The binder covers a mixed surface on a phage tail assembly protein from Marinomonas: helices, an adjacent strand region and a short connecting loop, with basic side chains on one side and an acidic pair on the other. The sequence used may be a single domain of the protein.

Target sequence: MSKELLKEKEVALSDGRIVKVRKPKLRDIRIHFSEPNLEERQIAIVGTLAQMTVDELDALDYDDFILLKDTAESFLSSTGAVA

Starting antibody Fv: VH: EVKLEESGGGLVQPGGSLKLSCAASGFTFDDYGMSWVRQTPDKRLELVAATYGGGSETYYPDSVKGRFTISRDRAKNTLYLQMSSLKSEDTAMYYCTRGGGYNRNTFEYWGQGTLVTVSA VL: DIVMTQSQKFMSTSVGDRVTVTCKASQNIYYHLAWYQQKPGQSPKGLIYSADDRFSGVPDRFIGSGSGTDFTLTISNVQSGDLAEYFCQQFYSRPLTFGAGTKLELK

Here is the predicted structure of the unmutated complex.
Amino acid sequence: MSKELLKEKEVALSDGRIVKVRKPKLRDIRIHFSEPNLEERQIAIVGTLAQMTVDELDALDYDDFILLKDTAESFLSSTGAVA
Amino acid sequence: EVKLEESGGGLVQPGGSLKLSCAASGFTFDDYGMSWVRQTPDKRLELVAATYGGGSETYYPDSVKGRFTISRDRAKNTLYLQMSSLKSEDTAMYYCTRGGGYNRNTFEYWGQGTLVTVSA
Amino acid sequence: DIVMTQSQKFMSTSVGDRVTVTCKASQNIYYHLAWYQQKPGQSPKGLIYSADDRFSGVPDRFIGSGSGTDFTLTISNVQSGDLAEYFCQQFYSRPLTFGAGTKLELK
Repeated sequence: MSKELLKEKEVALSDGRIVKVRKPKLRDIRIHFSEPNLEERQIAIVGTLAQMTVDELDALDYDDFILLKDTAESFLSSTGAVA
Repeated sequence: EVKLEESGGGLVQPGGSLKLSCAASGFTFDDYGMSWVRQTPDKRLELVAATYGGGSETYYPDSVKGRFTISRDRAKNTLYLQMSSLKSEDTAMYYCTRGGGYNRNTFEYWGQGTLVTVSA
Repeated sequence: DIVMTQSQKFMSTSVGDRVTVTCKASQNIYYHLAWYQQKPGQSPKGLIYSADDRFSGVPDRFIGSGSGTDFTLTISNVQSGDLAEYFCQQFYSRPLTFGAGTKLELK
């Protein structure tokens, strides 16, 4: 049984907004290494993957931002195959 | 098959009003961010109004805030731009745009545009 | 406001060439950059988003690159239909801003 890899996931935010978050590329992970400020790094990664401005991210409920961040991180799961 | 058709442009005197329409087809209207972007005679581009897919929040830059209003008629798959207190610097080609998804920050598809000329 | 600078207003090329259009941001915008193509007498269309991702249907000869403040759009094997004006746009912070454009012409 083959598995399908998702290239993007949809996230419903608490304000009714639907956001598509694409799978990170290596370049998106490299933002982590090139930006020493953790908060700026997370904002840059999430903003790129979701095509959101910093103004939009700053205006989110914190739980909504965490949902976006966790969705981006979910692509990095090591499970690969069905257990 | 994404289609965006603008209408409602024309010649108007300073202080006047116009309402632009954009008939949309070929996609699920509510799933996409939509915007109005204008191109002035010197070819410069400026976002003037935007709204999210899946929500109702709107955005306007300071240059038009309080004078322009974006809205959707979801039953008719139509985006509107109500313009009031028009100035000569509002003269431009006005494009209806659709984002690549629910966001309103990139502009994948553009209509053919409708010309607004504001002159005394 | 973030200023997007396209230092070349005009560029000359020939069909079959490789050409590079540049765009510079006035501050770090990471990968929050898009490119648009406007052919003569037509409306713009999306080419590239997030610095190097092509919109659906865009030929792979259009290659976006860069990060931070310095970005390029490279067109390999230029075709006559690629003779157009190219605009960059940042979406890092509001207001969203565009470059003034680079017009690609035949030699």

Binder residues carry the prefix H: or L: for the heavy or light chain, target residues carry none, and numbering is sequential along each chain. At the start, the third heavy-chain loop meets Gln51 and Glu56, while the light chain reaches from Lys25 and Arg27 to Val54, Asp55 and Glu56. All structures and outcomes here are computed predictions, with no experimental measurement behind them. Each round modifies the parent, the best design so far.

## Round 1: H:G53D/L:F91G

H:Gly53 only grazes Arg17 and Ile18, while L:Phe91 rests against Gln51. With both replaced, predicted binding is improved, and this variant becomes the parent. Both new residues make only marginal contact, but H:Asn103 gains a hydrogen bond to Gln51 as H:Thr106 loses one. The aspartate may complement Arg17 at a distance, though this round cannot separate the substitutions.

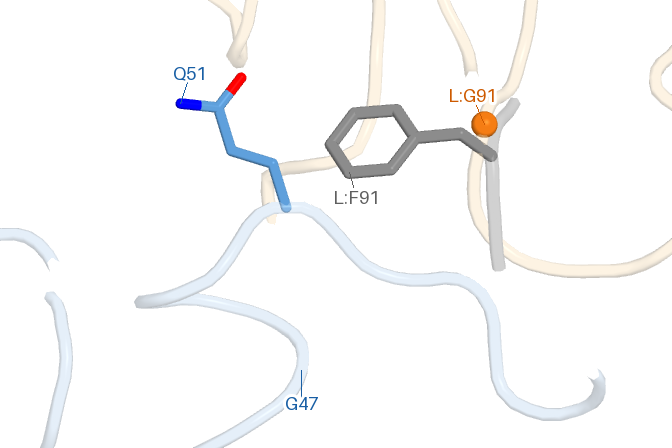
L:F91G beside Gly47 and Gln51, with the old side chain gray, the new residue orange and target residues blue. These views use one predicted model apiece and draw its polar contacts as dashes; some don't hold up in repeat predictions, and the text doesn't count them.

## Round 2: H:Y102V/L:Y31W

H:Tyr102 lies against Glu10, Ile18 and Lys20, and L:Tyr31 against Arg27 and Ile31. The pair underperforms in silico. Tryptophan adds contacts with Asp28 and Thr48, but valine scarcely reaches the target. Lost heavy-chain packing may outweigh the gain, or the indole may itself be too bulky.

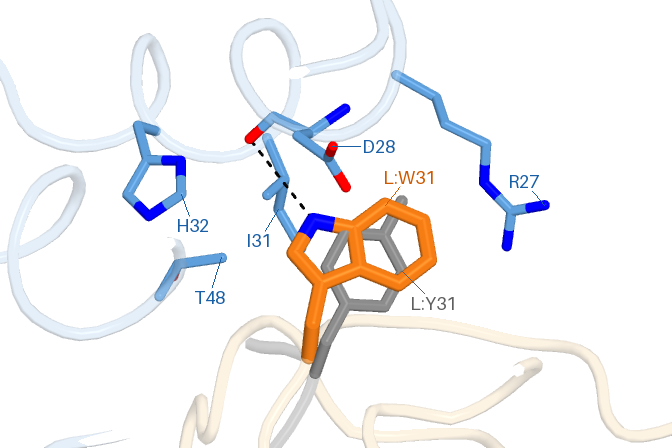
L:Y31W with Arg27, Asp28, Ile31 and Thr48.

## Round 3: H:N105I

H:Asn105 hydrogen-bonds to the Gln51 backbone and to Glu56, and touches Thr53. Isoleucine here is strongly disfavored by the calculation. It leans on Gln51 but makes neither bond, which probably leaves polar target groups covered without a partner.

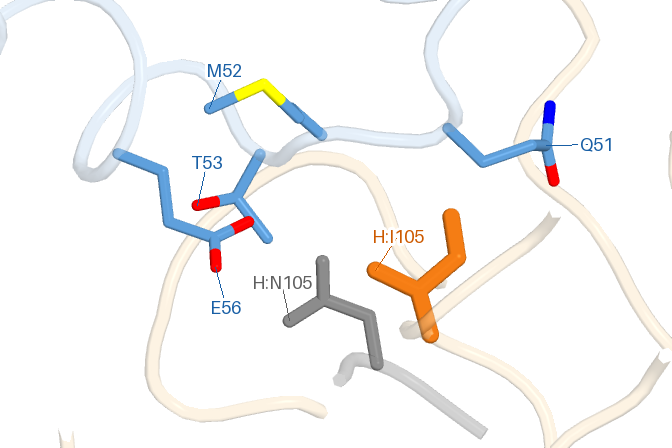
H:N105I with Gln51, Thr53 and Glu56.

## Round 4: L:H32Y

L:His32 sits against Gly47. Predicted binding is reduced with tyrosine, even though it hydrogen-bonds to Thr48 and to the backbones of Gly47, Thr48 and Met52. Elsewhere, H:Asn103 loses its hold on Gln51, and H:Glu57 approaches the like-charged Glu56. The larger ring may gain its bonds by displacing other parts of the interface.

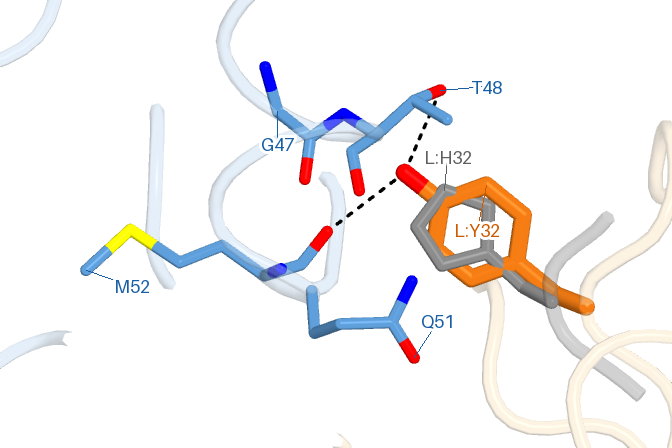
L:H32Y with Gly47, Thr48 and Met52.

## Round 5: L:H32D/L:Y49I

L:His32 contacts Gly47, and the framework residue L:Tyr49 contacts Gln51. Replacing both greatly reduces predicted binding. The complex cannot be modelled with confidence, so contacts offer no explanation and neither substitution can be singled out.

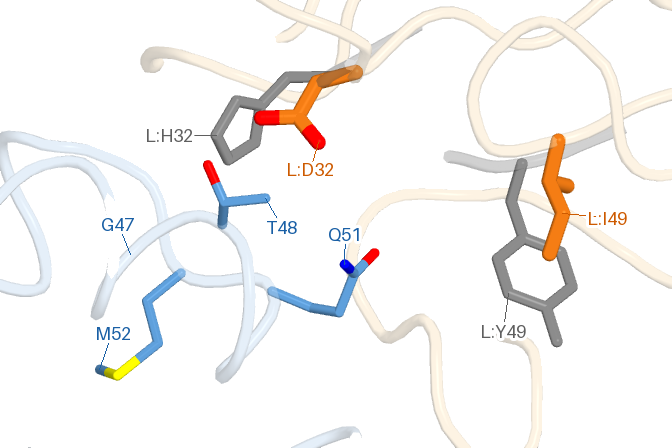
L:H32D/L:Y49I with Gly47, Thr48, Gln51 and Met52.

## Round 6: H:R104Y

H:Arg104 forms a salt bridge with Glu56 while lying against the like-charged Arg17. The tyrosine variant underperforms by a wide margin in silico. Its ring only brushes Glu56, and H:Asn103 loses contact with Gln51. The salt bridge seems to be worth more than any relief from repulsion by Arg17.

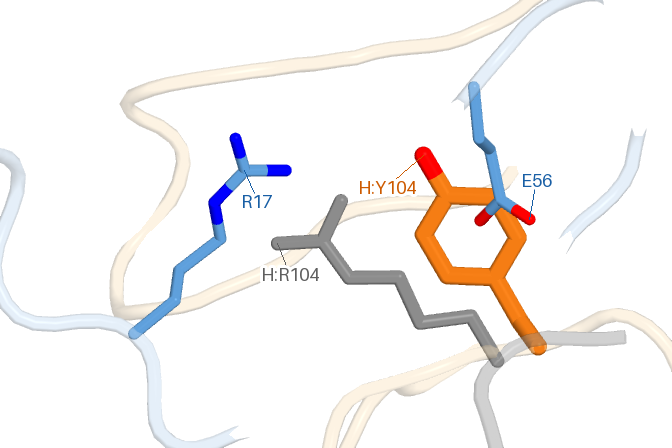
H:R104Y with Arg17 and Glu56.

## Round 7: H:N103R

H:Asn103 touches Gln51 and hydrogen-bonds to it. The calculation strongly disfavors arginine and yields no reliable placement of the binder. A long, charged side chain may not fit here, but there are no contacts to confirm this.

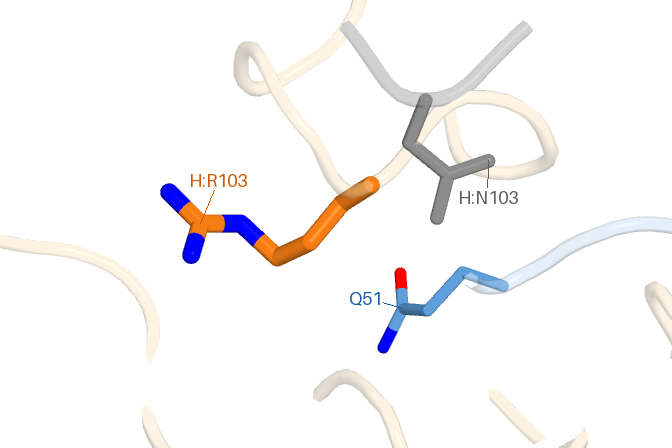
H:N103R beside Gln51.

## Round 8: L:Y31N

L:Tyr31 rests on Arg27 and Ile31. Asparagine outperforms it in silico and is carried forward into the new parent. The smaller residue keeps only the Ile31 contact. Across the interface, H:Tyr102 leaves Ile18 and gains contact with Arg22 and a hydrogen bond to the Thr48 backbone, while H:Asn103 loses its bond to Gln51. Removing bulk may let the Fv settle differently, placing the benefit away from the substitution.

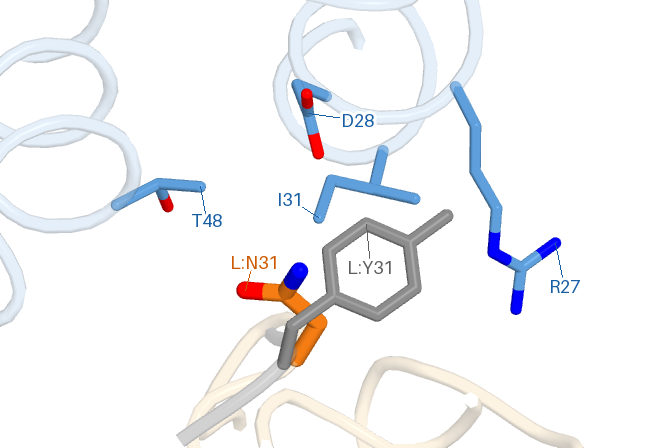
L:Y31N with Arg27, Asp28, Ile31 and Thr48.

## Round 9: H:N105A

In the new parent, H:Asn105 still links the Gln51 backbone with Glu56 and touches Thr53. Predicted binding is sharply reduced with alanine. The methyl group hardly reaches Gln51 or Thr53, and H:Tyr102 loses its bond to Thr48. Since a small side chain also fares poorly, missing hydrogen bonds are a likelier cause than crowding alone.

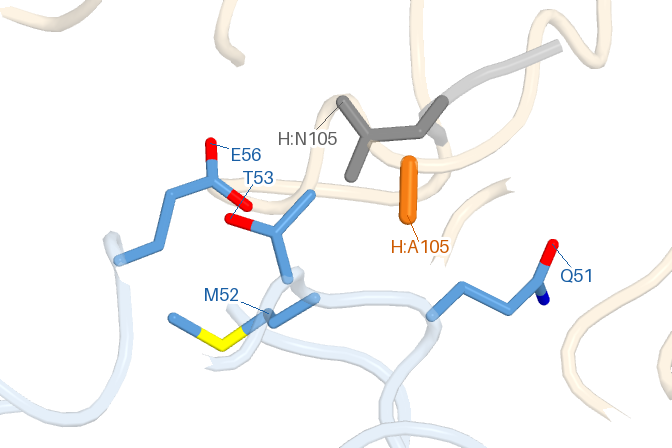
H:N105A with Gln51, Thr53 and Glu56.

## Round 10: H:Y102P/H:N103H

H:Tyr102 now lies among Lys20, Arg22, Leu49 and Gln51 and bonds to the backbones of Thr48 and Leu49, whereas H:Asn103 merely grazes Gln51. The double substitution is disfavored by the calculation. Proline retains only the Lys20 contact, and histidine stays peripheral. Loss of the tyrosine's contacts is a plausible cause, although it is not isolated.

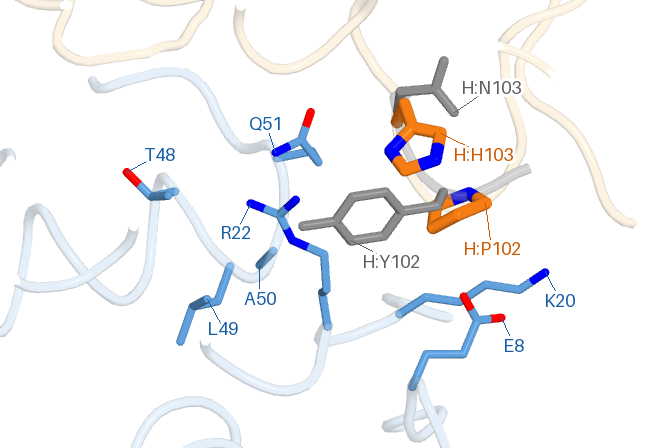
H:Y102P/H:N103H with Lys20, Arg22, Thr48, Leu49 and Gln51.

## Round 11: H:N105L

Leucine replaces the H:Asn105 amide that bonds to Glu56 and the Gln51 backbone. Predicted binding is reduced, though less than with alanine. Leucine fits against Gln51, Met52 and Thr53, and H:Arg104 picks up a bond to the Gln51 backbone. A shape resembling asparagine appears to compensate in part for the missing polarity.

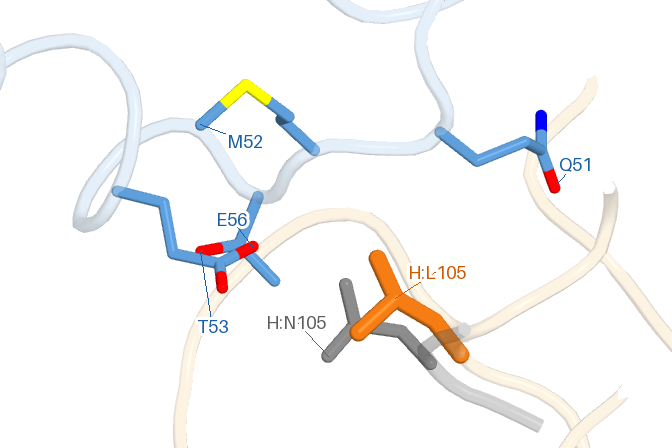
H:N105L with Gln51, Met52, Thr53 and Glu56.

## Round 12: L:H32Y/L:Y92D

L:His32 now only skims Gly47, Thr48 and Met52, while L:Tyr92 covers Val54 and shares a backbone hydrogen bond with it. In silico, this variant falls far short of the parent. The new tyrosine again bonds to Gly47 and Thr48, and aspartate keeps the backbone bond but loses the packing. Uncovering the nonpolar Val54 may add to the cost seen for L:H32Y in an earlier parent.

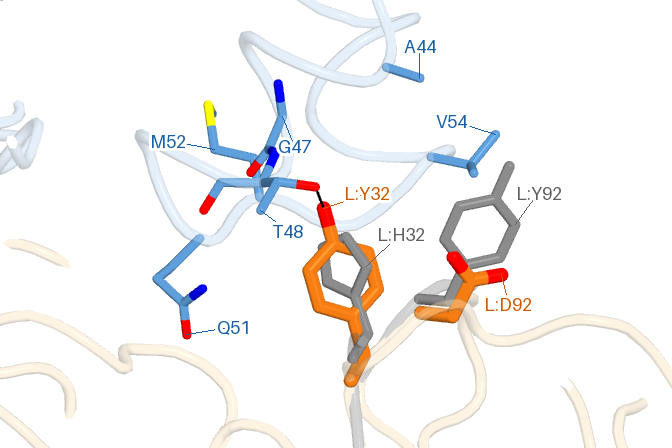
L:H32Y/L:Y92D with Gly47, Thr48, Met52 and Val54.

## Round 13: H:N105D/L:N31T

H:Asn105 bonds to Glu56 and the Gln51 backbone, and L:Asn31 touches Ile31. Together the substitutions are strongly disfavored by the calculation. Threonine preserves the Ile31 contact. Aspartate still touches Thr53 but loses both bonds and brings negative charge next to Glu56. Trading a hydrogen-bond donor for a repelling carboxylate is the likelier cause, though threonine may contribute.

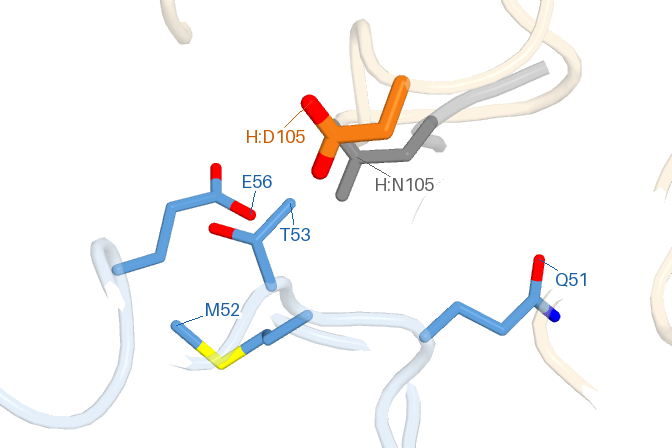
H:N105D with Gln51, Thr53 and Glu56.

## Round 14: L:R94V

L:Arg94 forms a salt bridge with Glu56, touches Asp55 and bonds to it through its own backbone. Valine underperforms in silico. Both Asp55 contacts survive while the salt bridge disappears, suggesting that the positive charge matters even with H:Arg104 also paired to Glu56.

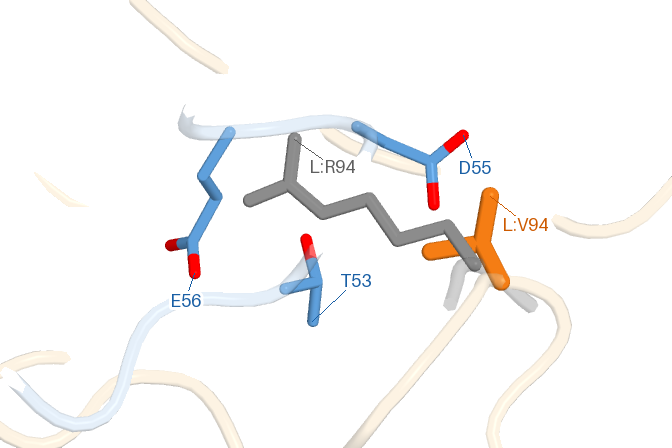
L:R94V with Thr53, Asp55 and Glu56.

## Round 15: H:N105S/L:Y49V

H:Asn105 spans Gln51 and Glu56, and in this parent L:Tyr49 hydrogen-bonds to Arg22. Predicted binding is greatly reduced. Serine bonds to the Gln51 backbone but not to Glu56, probably being too short to reach both. Valine loses Arg22 and only brushes Gln51. Either loss could contribute.

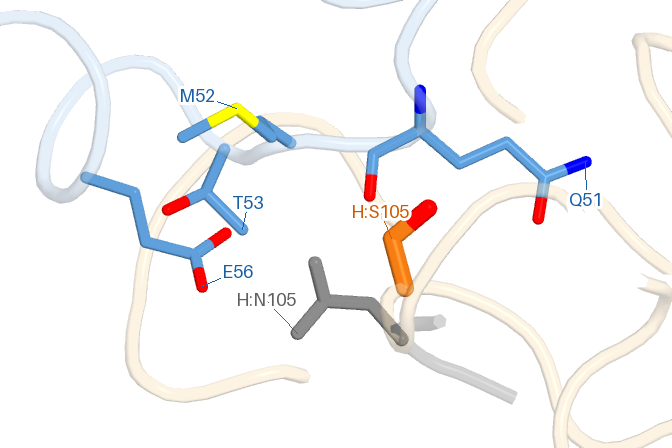
H:N105S with Gln51, Thr53 and Glu56.

## Round 16: H:Y102K/L:D52S

H:Tyr102 occupies its site by Lys20, Arg22 and Leu49, and L:Asp52 forms a salt bridge with Arg27. The calculation heavily disfavors the pair and gives no trustworthy structure to inspect. Both substitutions make the binder more positive opposite basic residues, so a charge mismatch is plausible.

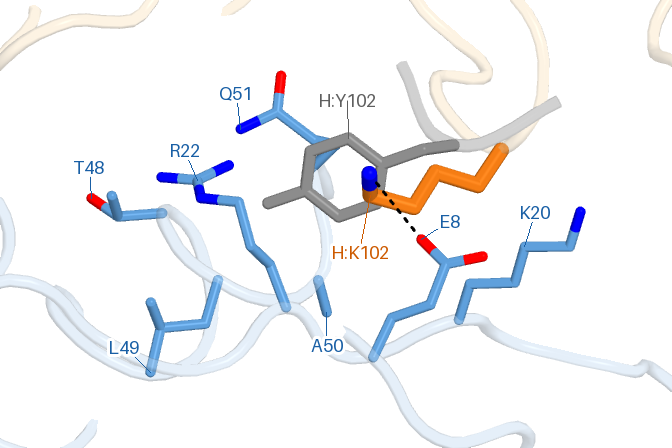
H:Y102K with Lys20, Arg22, Thr48 and Leu49.

## Round 17: L:D53Q

L:Asp53 pairs with Lys25 in a salt bridge. With glutamine, predicted binding is reduced. The neutral amide makes only faint contact with Arg27, and the L:Gly66 backbone loses its bond to that residue. This basic patch appears to prefer a charged partner to a merely polar one.

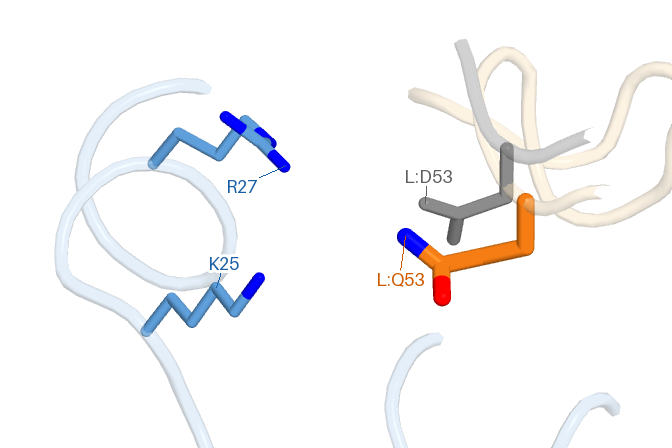
L:D53Q with Lys25 and Arg27.

## Round 18: H:D53G/L:R94V

H:Asp53 lies at the fringe of Arg17 and Ile18, while L:Arg94 engages Asp55 and Glu56. The combination underperforms severely in silico. Valine again loses the salt bridge, and glycine just grazes Arg17. Because L:R94V alone costs less in the same parent, H:Asp53 appears to contribute despite its scant contacts, perhaps through longer-range attraction to Arg17 or an effect on loop shape.

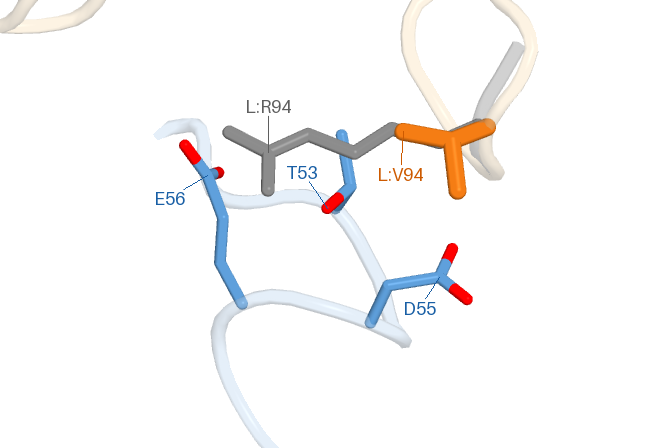
L:R94V beside Thr53, Asp55 and Glu56.

## What the target asks of a binder

The best design is the parent from round 8, carrying H:G53D/L:F91G/L:Y31N. Its predicted binding is greatly improved over the start, and its interface is modelled with confidence.

Final sequence: VH: EVKLEESGGGLVQPGGSLKLSCAASGFTFDDYGMSWVRQTPDKRLELVAATYDGGSETYYPDSVKGRFTISRDRAKNTLYLQMSSLKSEDTAMYYCTRGGGYNRNTFEYWGQGTLVTVSA VL: DIVMTQSQKFMSTSVGDRVTVTCKASQNIYNHLAWYQQKPGQSPKGLIYSADDRFSGVPDRFIGSGSGTDFTLTISNVQSGDLAEYFCQQGYSRPLTFGAGTKLELK

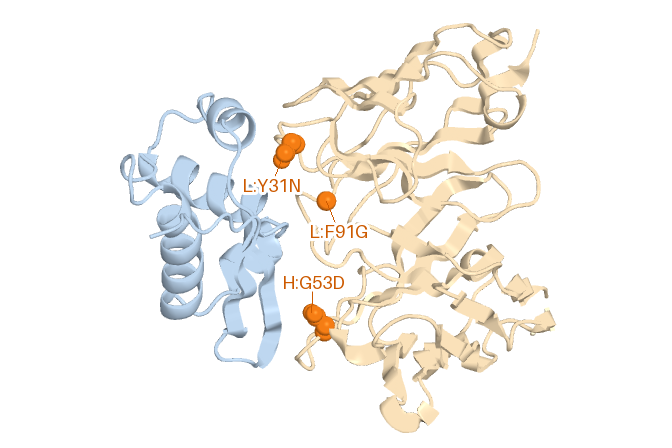
The whole final complex, with the target pale blue, the binder pale orange and side chains that differ from the start as orange spheres.

The predictions favor a polar core around Gln51 and Glu56. H:Asn105 supplies an amide that reaches both, and no hydrophobic, shorter or acidic variant tried there matches it. H:Arg104 and L:Arg94 supply positive charge to Glu56. The basic regions are best met by acids: L:Asp53 at Lys25, probably L:Asp52 at Arg27, and H:Asp53 near Arg17.

Around this core, the favored design keeps tyrosine at H:102, L:49 and L:92 for packing or hydrogen bonding, although that evidence comes from paired substitutions. Elsewhere the calculation prefers modest size, with asparagine over tyrosine at L:31, histidine over tyrosine at L:32 and asparagine over arginine at H:103. It argues against removing salt bridges, placing an acid at H:105, or adding bulk that gains local contacts at the expense of the rest of the interface.